# Side-chain swaps in a minibinder against a STAS domain-containing protein

The target is a STAS domain-containing protein from Synechococcus lacustris.

Target sequence: LKSFKLYCPMRITKGGHQEWQIVFIEGAVDSKTSSELRAFLDIEVSHEMPVALELSKVPFMSSAGLRTLLLLHQKTKNAGTQLALVGMVNEIIETMRITGFLQHFTLIDSVELLPST

Starting binder sequence: SEIKEMAEDILENAKDDEEIKEQLEEEMKEMNEDEKDEVFEVVFQKGKKEKRYYKIILDVPLSQ

A model of the two together, with the target as the first chain:
């Protein structure tokens, strides 16, 4: 099982912190799991309230994952609310930096640092 | 794939970023989300390789 597993299942749970919805994501966000993440965000998350994605347990994000973040960013922006990316690992941050994605997003180190709205 | 090949051709042959955006948006009109992800991948990988920001990634999400 260990040596033949081509992917780790992604886990998604939802919590809260003050007015923020916190979506906790664990595991790789690849082309396949991005579809699962999009479905969860569409069904379980209000885009009219502040949303934080807690990503400290996400070691890898494909371009489809990054596109998912952009789609969420647009939805929250259109609704006049906020999106924060929490605990993102440096490897993903650097990829976002070189491609110009980083300027769209608010990056925060931990949930405790989320601002009051 | 045909979608990736089309996106690569547009990126190589269009004269500027605005033409890239126009041509990709035209091709994507009838695409489903998986197909749009394929286009995004091509644009993203080229941007990563060139260390360059492409407007289509930032100004208009590739989904409507």
């Amino acid at each position: 099982l260990k040596s033949f597993k081509l992917y780790c299942p992604m886990r998604i749970t939802k919590g809260g912190h003050q007015e923020w919805q916190i979506v906790f994501i664990e595991g790789a966000v690849d082309s396949k799991t991005s579809s699962e993440l999009r479905a969860f965000l569409d069904i379980e998350v209000s885009h009219e309230m502040p949303v934080a994605l807690e990503l400290s347990k996400v070691p890898f994000m494909s371009s489809a994952g990054l596109r998912t973040l952009l789609l969420l960013h647009q939805k929250t922006k259109n609704a006049g609310t906020q999106l924060a990316l929490v605990g993102m690992v440096n490897e993903i941050i650097e990829t976002m930096r070189i491609t110009g994605f980083l300027q769209h997003f608010t990056l925060i180190d931990s949930v405790e640092l989320l601002p009051s709205t | 794939s045909e979608i990736k090949e089309m996106a690569e051709d547009i990126l190589e042959n269009a004269k500027d970023d605005e033409e890239i955006k126009e041509q990709l948006e035209e091709e994507m009109k009838e695409m489903n989300e998986d197909e749009k992800d394929e286009v995004f991948e091509v644009v993203f990988q080229k941007g990563k390789k060139e260390k360059r920001y492409y407007k289509i990634i930032l100004d208009v999400p590739l989904s409507q």

All structures and binding outcomes here are computed predictions, untested by experiment.

## 1. Asp37Ile/Phe40Gln/Tyr53Leu

In the starting binder, the initial parent sequence, Asp37 forms salt bridges with target Arg38 and Arg67, Phe40 rests against target Ser63, Arg67 and Phe101, and Tyr53 meets target Gly100. With these swaps, predicted affinity falls sharply, and they are dropped. No reliable bound structure emerges, plausibly because charge pairing and aromatic packing disappear together.

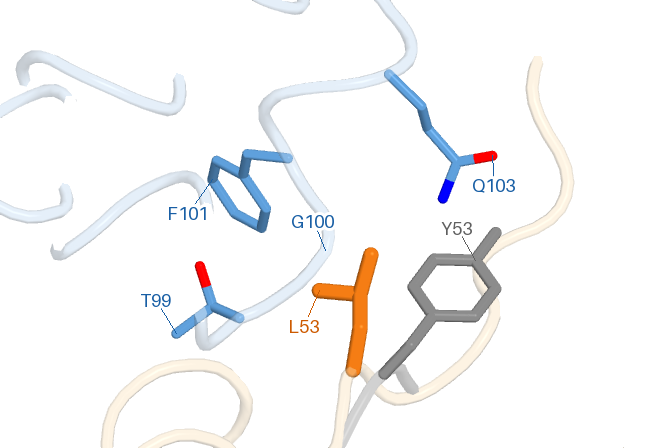
Tyr53Leu is overlaid on the parent pose, old side chain gray and new orange, with target Thr99, Gly100, Phe101 and Gln103 in blue. Each close-up shows one of several predicted models, with close polar atoms joined by dashes; a bond that most other predictions lack is treated as absent in the text.

## 2. Lys36Gln/Phe40Trp/Glu41Gln

Binder Phe40 changes along with two neighbours in helix 3: Lys36, which grazes target Arg67, and Glu41, which hydrogen-bonds to target Ser63. In the model, the swaps appear to compromise binding severely and are rejected. The variant cannot be placed with confidence. Tryptophan may be too bulky, although the other swaps could contribute.

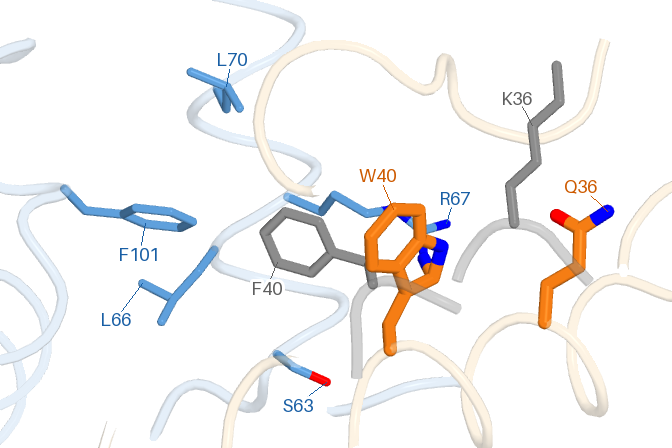
Phe40Trp and Lys36Gln appear with target Ser63, Arg67 and Phe101.

## 3. Lys36Arg/Phe44Leu/Lys48Arg

Binder Lys36 grazes target Arg67, Phe44 covers target Ser63, Leu66, Thr95 and Thr99, and Lys48 leans on that same Thr99. The variant is predicted to bind worse, so the parent sequence stays. Binder Arg36 remains marginal, Arg48 only brushes target Thr99, and Leu44 loses target Leu66 and Thr95. Leucine probably covers too little of this surface.

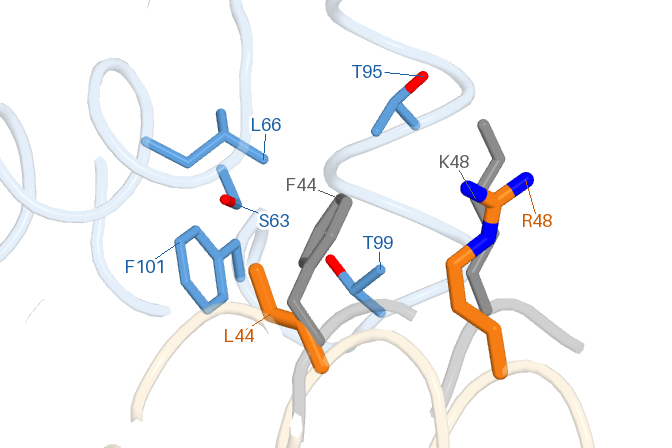
Phe44Leu and Lys48Arg appear with target Leu66, Thr95 and Thr99.

## 4. Glu33Ile/Glu41Lys

Binder Glu33 pairs with target Arg67, while Glu41 hydrogen-bonds to target Ser63. The predicted binding outlook is strongly negative, and neither swap is kept. The bound arrangement is uncertain, but removing two acids and adding a lysine probably suits the target's arginines poorly.

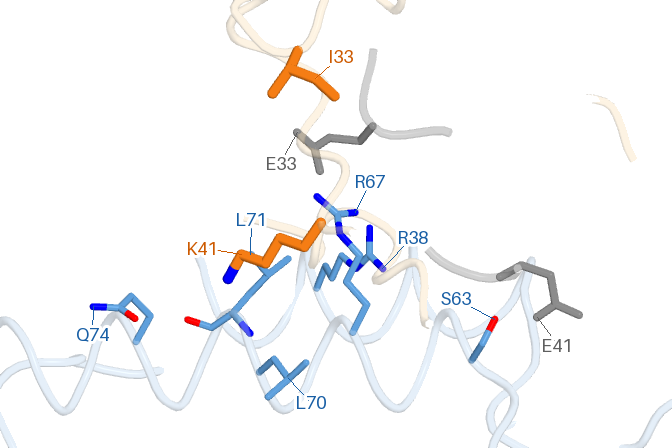
Glu33Ile/Glu41Lys is overlaid on the parent pose with target Arg38, Ser63 and Arg67.

## 5. Asp37Val/Phe40Thr/Leu58Tyr

Binder Asp37 pairs with both target arginines, Phe40 lies against target Ser63, Arg67 and Phe101, and Leu58 in helix 4 skims target Gly100, Phe101 and His104. The computed verdict is a greatly impaired binder, which is discarded. No dependable pose results. Valine and threonine presumably replace neither the charge nor the broad ring.

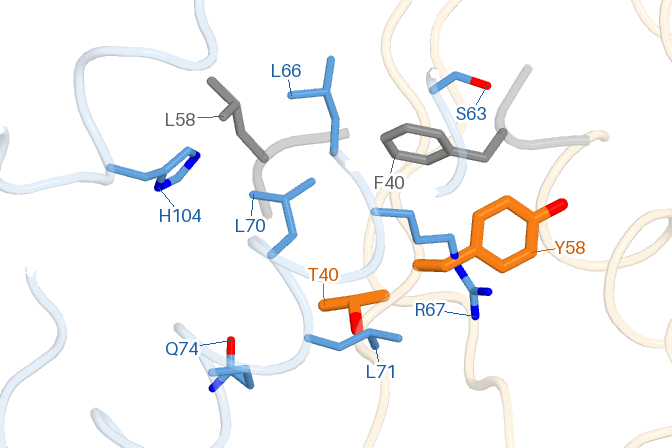
Leu58Tyr and Phe40Thr are overlaid on the parent pose with target Arg67, Leu70 and His104.

## 6. Glu41Gln/Lys48His/Leu58Ile

Binder Glu41 hydrogen-bonds to target Ser63, Lys48 contacts target Thr99, and Leu58 skims the surface around target Phe101. As a result of these swaps, much predicted affinity is lost, and the parent sequence stands. With no trustworthy pose, contacts cannot explain why such mild changes cost so much.

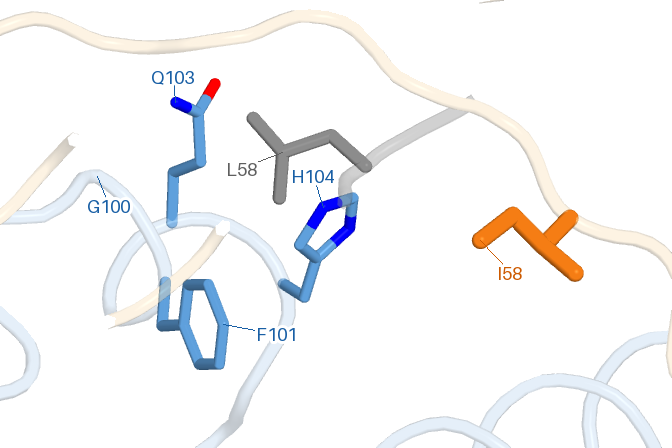
Leu58Ile is overlaid on the parent pose with target Gly100, Phe101 and His104.

## 7. Asp37Gln/Ser63Pro

Binder Asp37 bridges target Arg38 and Arg67, and the binder's own Ser63 brushes target Arg67 and Leu71. When both swaps go in, modelled affinity falls steeply, so neither is retained. The binder shifts: Gln37 hydrogen-bonds to target Ser63 and touches target Ala64, while Pro63 meets target Gln103. Binder Glu33 gains target Arg38 and Tyr53 gains target Phe101, apparently too little to offset the lost salt bridges.

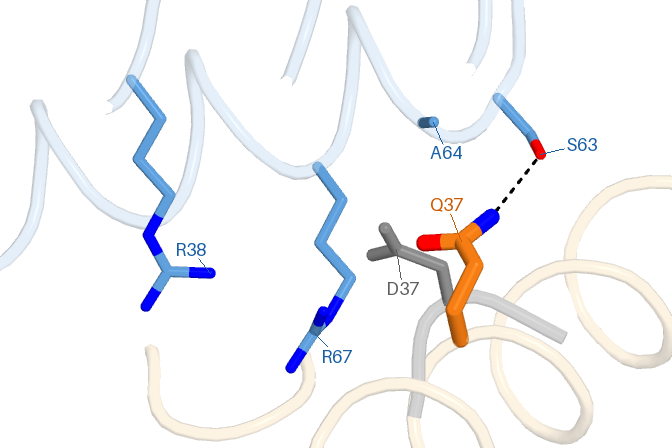
Asp37Gln appears with target Arg38, Ser63, Ala64 and Arg67.

## 8. Glu33Asp/Lys51His/Ile57Met

Binder Glu33 pairs with target Arg67, loop residue Lys51 rests on target Ile98, and Ile57 grazes target Leu70. The swaps appear neutral for predicted binding and are not adopted. Binder Asp33 reaches both arginines, His51 keeps target Ile98, and Met57 meets target Phe101. Preserving the acid may explain the tolerance, though the added contacts bring no evident benefit.

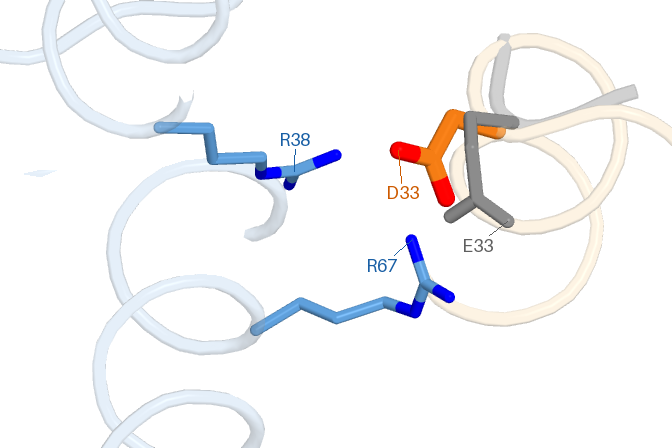
Glu33Asp appears with target Arg38 and Arg67.

## 9. Lys36Glu/Phe40Tyr/Ile57Phe

Binder Lys36 and Ile57 lightly touch target Arg67 and Leu70, respectively, while Phe40 sits against target Ser63, Arg67 and Phe101. The variant is predicted to bind far worse and is set aside. Its placement is unresolved. The added hydroxyl may fit poorly, or the new ring at position 57 may crowd the interface.

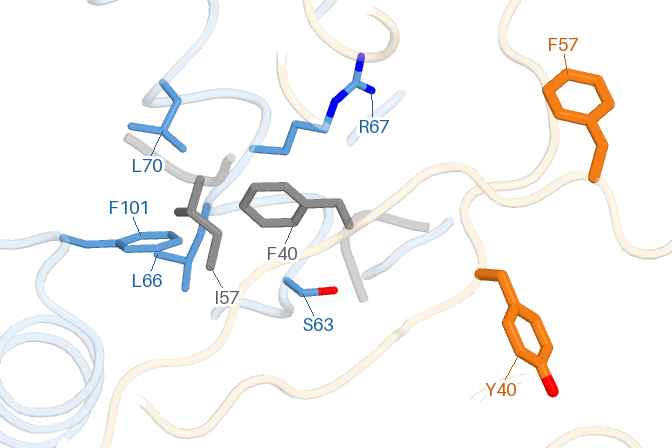
Phe40Tyr and Ile57Phe are overlaid on the parent pose with target Arg67, Leu70 and Phe101.

## 10. Asp37Pro/Gly47Arg

Binder Asp37 pairs with the two target arginines, and Gly47 just reaches target Thr99. The computed binding outlook is very poor, leaving the parent sequence unchanged. No convincing complex forms in the model. Proline removes the charge and may distort helix 3, while arginine adds bulk where there was no side chain.

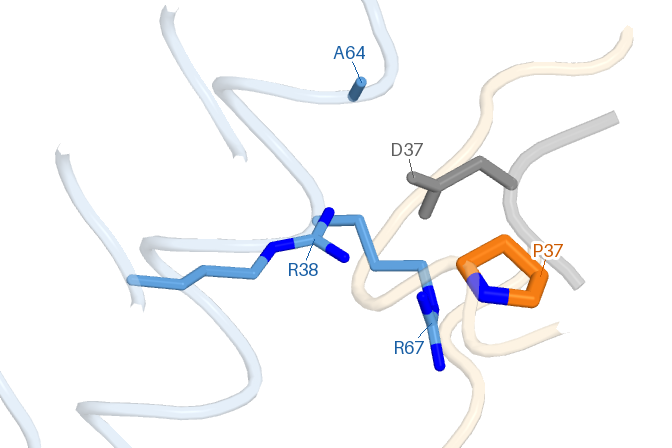
Asp37Pro is overlaid on the parent pose with target Arg38, Ala64 and Arg67.

## 11. Phe40Leu/Lys48His/Leu62Phe

Binder Phe40 contacts target Ser63, Arg67 and Phe101, Lys48 meets target Thr99, and Leu62 makes a backbone hydrogen bond with target Arg67. The predicted verdict is a much weaker binder, which is not kept. It has no reliable pose. Every replacement of Phe40 has accompanied a large loss, suggesting a shape-specific site, although none is tested alone.

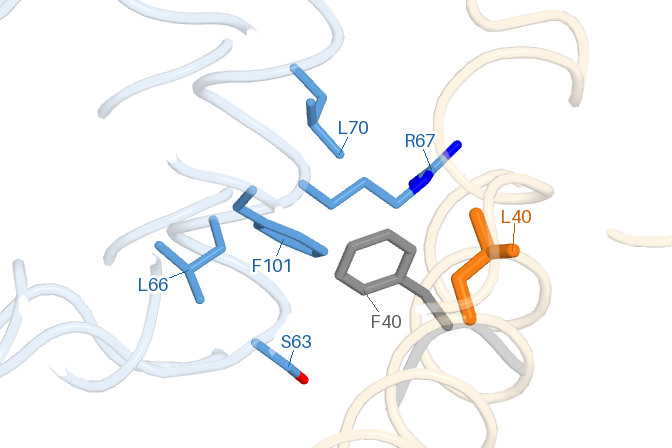
Phe40Leu is overlaid on the parent pose with target Ser63, Arg67 and Phe101.

## 12. Glu41Asn/Pro61Thr

Binder Glu41 hydrogen-bonds to target Ser63, and Pro61 in helix 4 rests on target Gln74. Through these swaps, substantial predicted affinity is gained, and the variant becomes the parent sequence.

The pose shifts, with binder Asn41 keeping the hydrogen bond and Thr61 settling against target Leu70 and Leu71. Binder Glu33 adds a salt bridge to target Arg38, Tyr54 gains target Thr99 and Leu62 gains target Leu70, while Phe44 loses target Thr95. Removing proline may let helix 4 sit better on the hydrophobic surface, but this trial does not separate the two swaps.

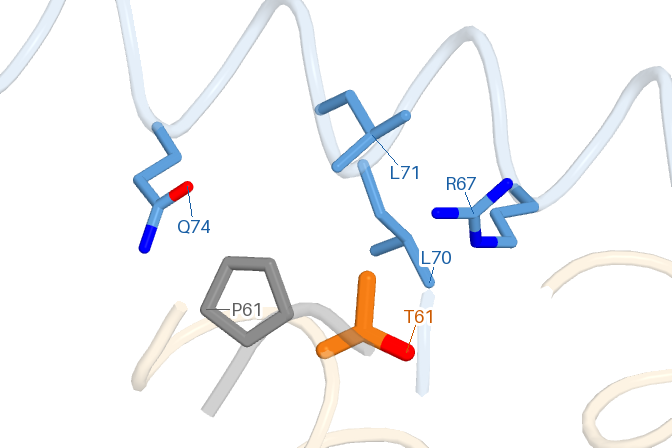
Pro61Thr appears with target Leu70, Leu71 and Gln74.

## 13. Met31Leu/Tyr54His/Leu58Ile

Binder Met31 lies in a loop without lasting target contact, Tyr54 touches target Thr99, and Leu58 now nestles against target Leu70, Phe101 and His104. With these swaps, predicted affinity rises, and all three join the parent sequence. Each position keeps the same contacts or lack of them, leaving the gain unexplained. Leu58Ile also featured in trial 6, so a swap from a losing set can belong to a winning one.

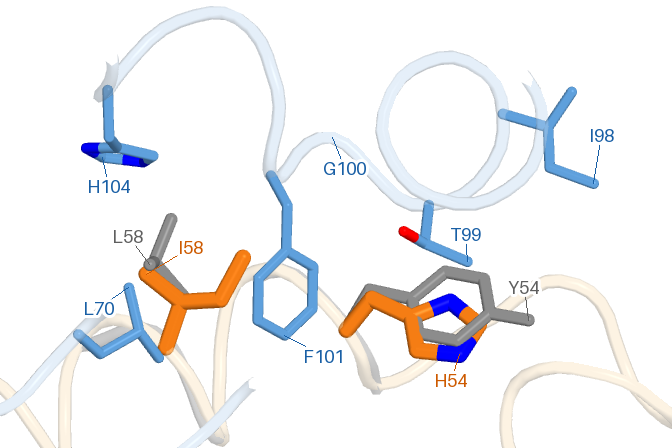
Leu58Ile and Tyr54His appear with target Leu70, Thr99, Phe101 and His104.

## 14. Phe44Leu/His54Tyr

Binder Phe44 spans target Ser63, Leu66, Thr99 and Phe101, and His54 also touches that threonine. The pair appears to compromise modelled binding and is dropped. Binder Tyr54 keeps its contact, but Leu44 loses target Leu66 and Thr99, with binder Phe40 picking up the former. As in trial 3, reduced coverage is a likely cause, though reverting position 54 may also matter.

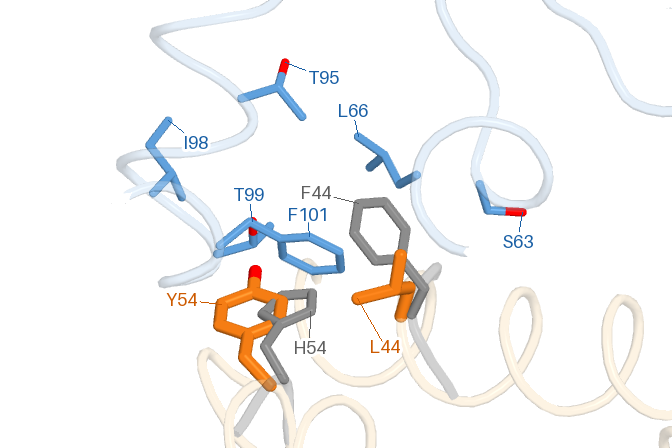
Phe44Leu/His54Tyr appears with target Leu66, Thr99 and Phe101.

## 15. Ala14Gly/Asn41Glu

Binder Ala14 sits in a loop with no persistent target contact, while Asn41 both touches and hydrogen-bonds to target Ser63. The variant is predicted to bind about as well, and the parent sequence stays. Binder Gly14 makes no lasting contact, and Glu41 retains the hydrogen bond. Asparagine thus seems dispensable, which points indirectly to Pro61Thr as the more influential swap in trial 12.

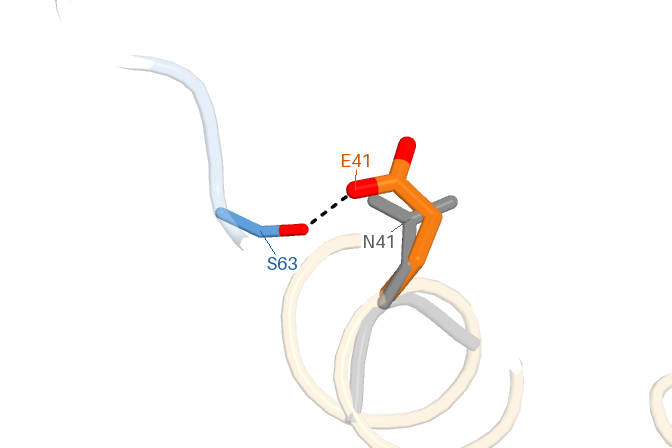
Asn41Glu appears with target Ser63.

## 16. Glu33Asp/Glu35Gln/Phe44Tyr

Binder Glu33 pairs with both target arginines, Glu35 has no regular target partner, and Phe44 covers target Ser63, Leu66, Thr99 and Phe101. The predicted binding outlook is neutral, so the swaps are not carried forward. Binder Asp33 and Tyr44 reproduce the old contacts, and Gln35 adds none. Conserving the acid and the aromatic ring seems sufficient.

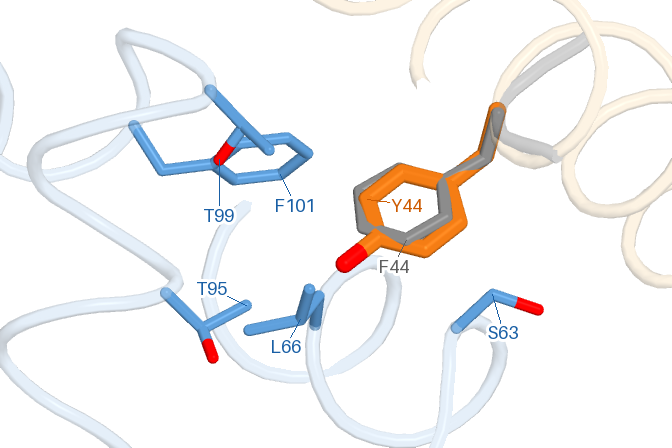
Phe44Tyr appears with target Ser63, Leu66, Thr99 and Phe101.

## 17. Lys36Leu/Phe44Gln/Leu62Met

Binder Lys36 lies against target Arg67 despite their like charges, Phe44 spans target Ser63, Leu66, Thr99 and Phe101, and Leu62 touches target Leu70 with a backbone hydrogen bond to target Gln74. The computed verdict is a severely impaired binder, which is rejected.

Binder Gln44 keeps only target Ser63, although Phe40 gains target Leu66. Binder Met62 holds the hydrogen bond but trades target Leu70 for His73 and Gln74, and binder Leu36 stays on target Arg67. Lost hydrophobic packing probably outweighs any relief of charge repulsion.

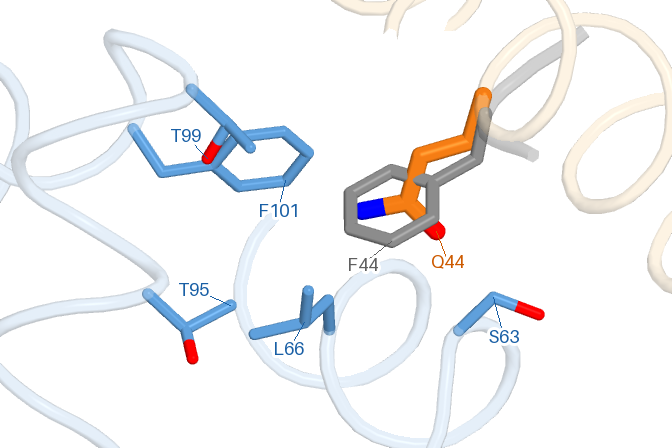
Phe44Gln appears with target Ser63, Leu66, Thr99 and Phe101.

## What the predictions favor

The best design carries Met31Leu/Glu41Asn/Tyr54His/Leu58Ile/Pro61Thr, from trials 12 and 13, and is predicted to bind far better than the start.

Final binder sequence: SEIKEMAEDILENAKDDEEIKEQLEEEMKELNEDEKDEVFNVVFQKGKKEKRYHKIIIDVTLSQ

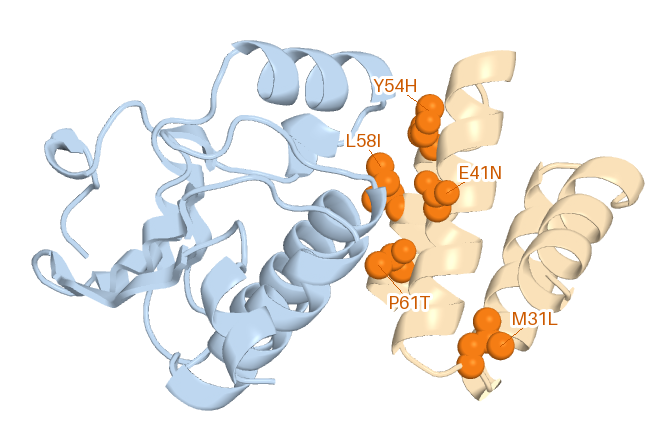
The final complex shows the target in pale blue and the binder in pale orange, with side chains that differ from the start as orange spheres.

Because swaps always come in groups, preferences at single positions are inferences. On binder helix 3, the predictions favor acids facing target Arg38 and Arg67: aspartate at 37 and either glutamate or aspartate at 33. They favor phenylalanine at 40, and phenylalanine or tyrosine at 44 to cover target Leu66, Thr99 and Phe101. At 41, asparagine or glutamate supplies the hydrogen bond to target Ser63.

On binder helix 4, they favor Ile58, Thr61 and Leu62 gathered around target Leu70, with His54 against target Thr99. The changes they disfavor are removing the acid at 37, replacing Phe40 even with another aromatic residue, losing the ring at 44, and making the binder's acidic face more positive.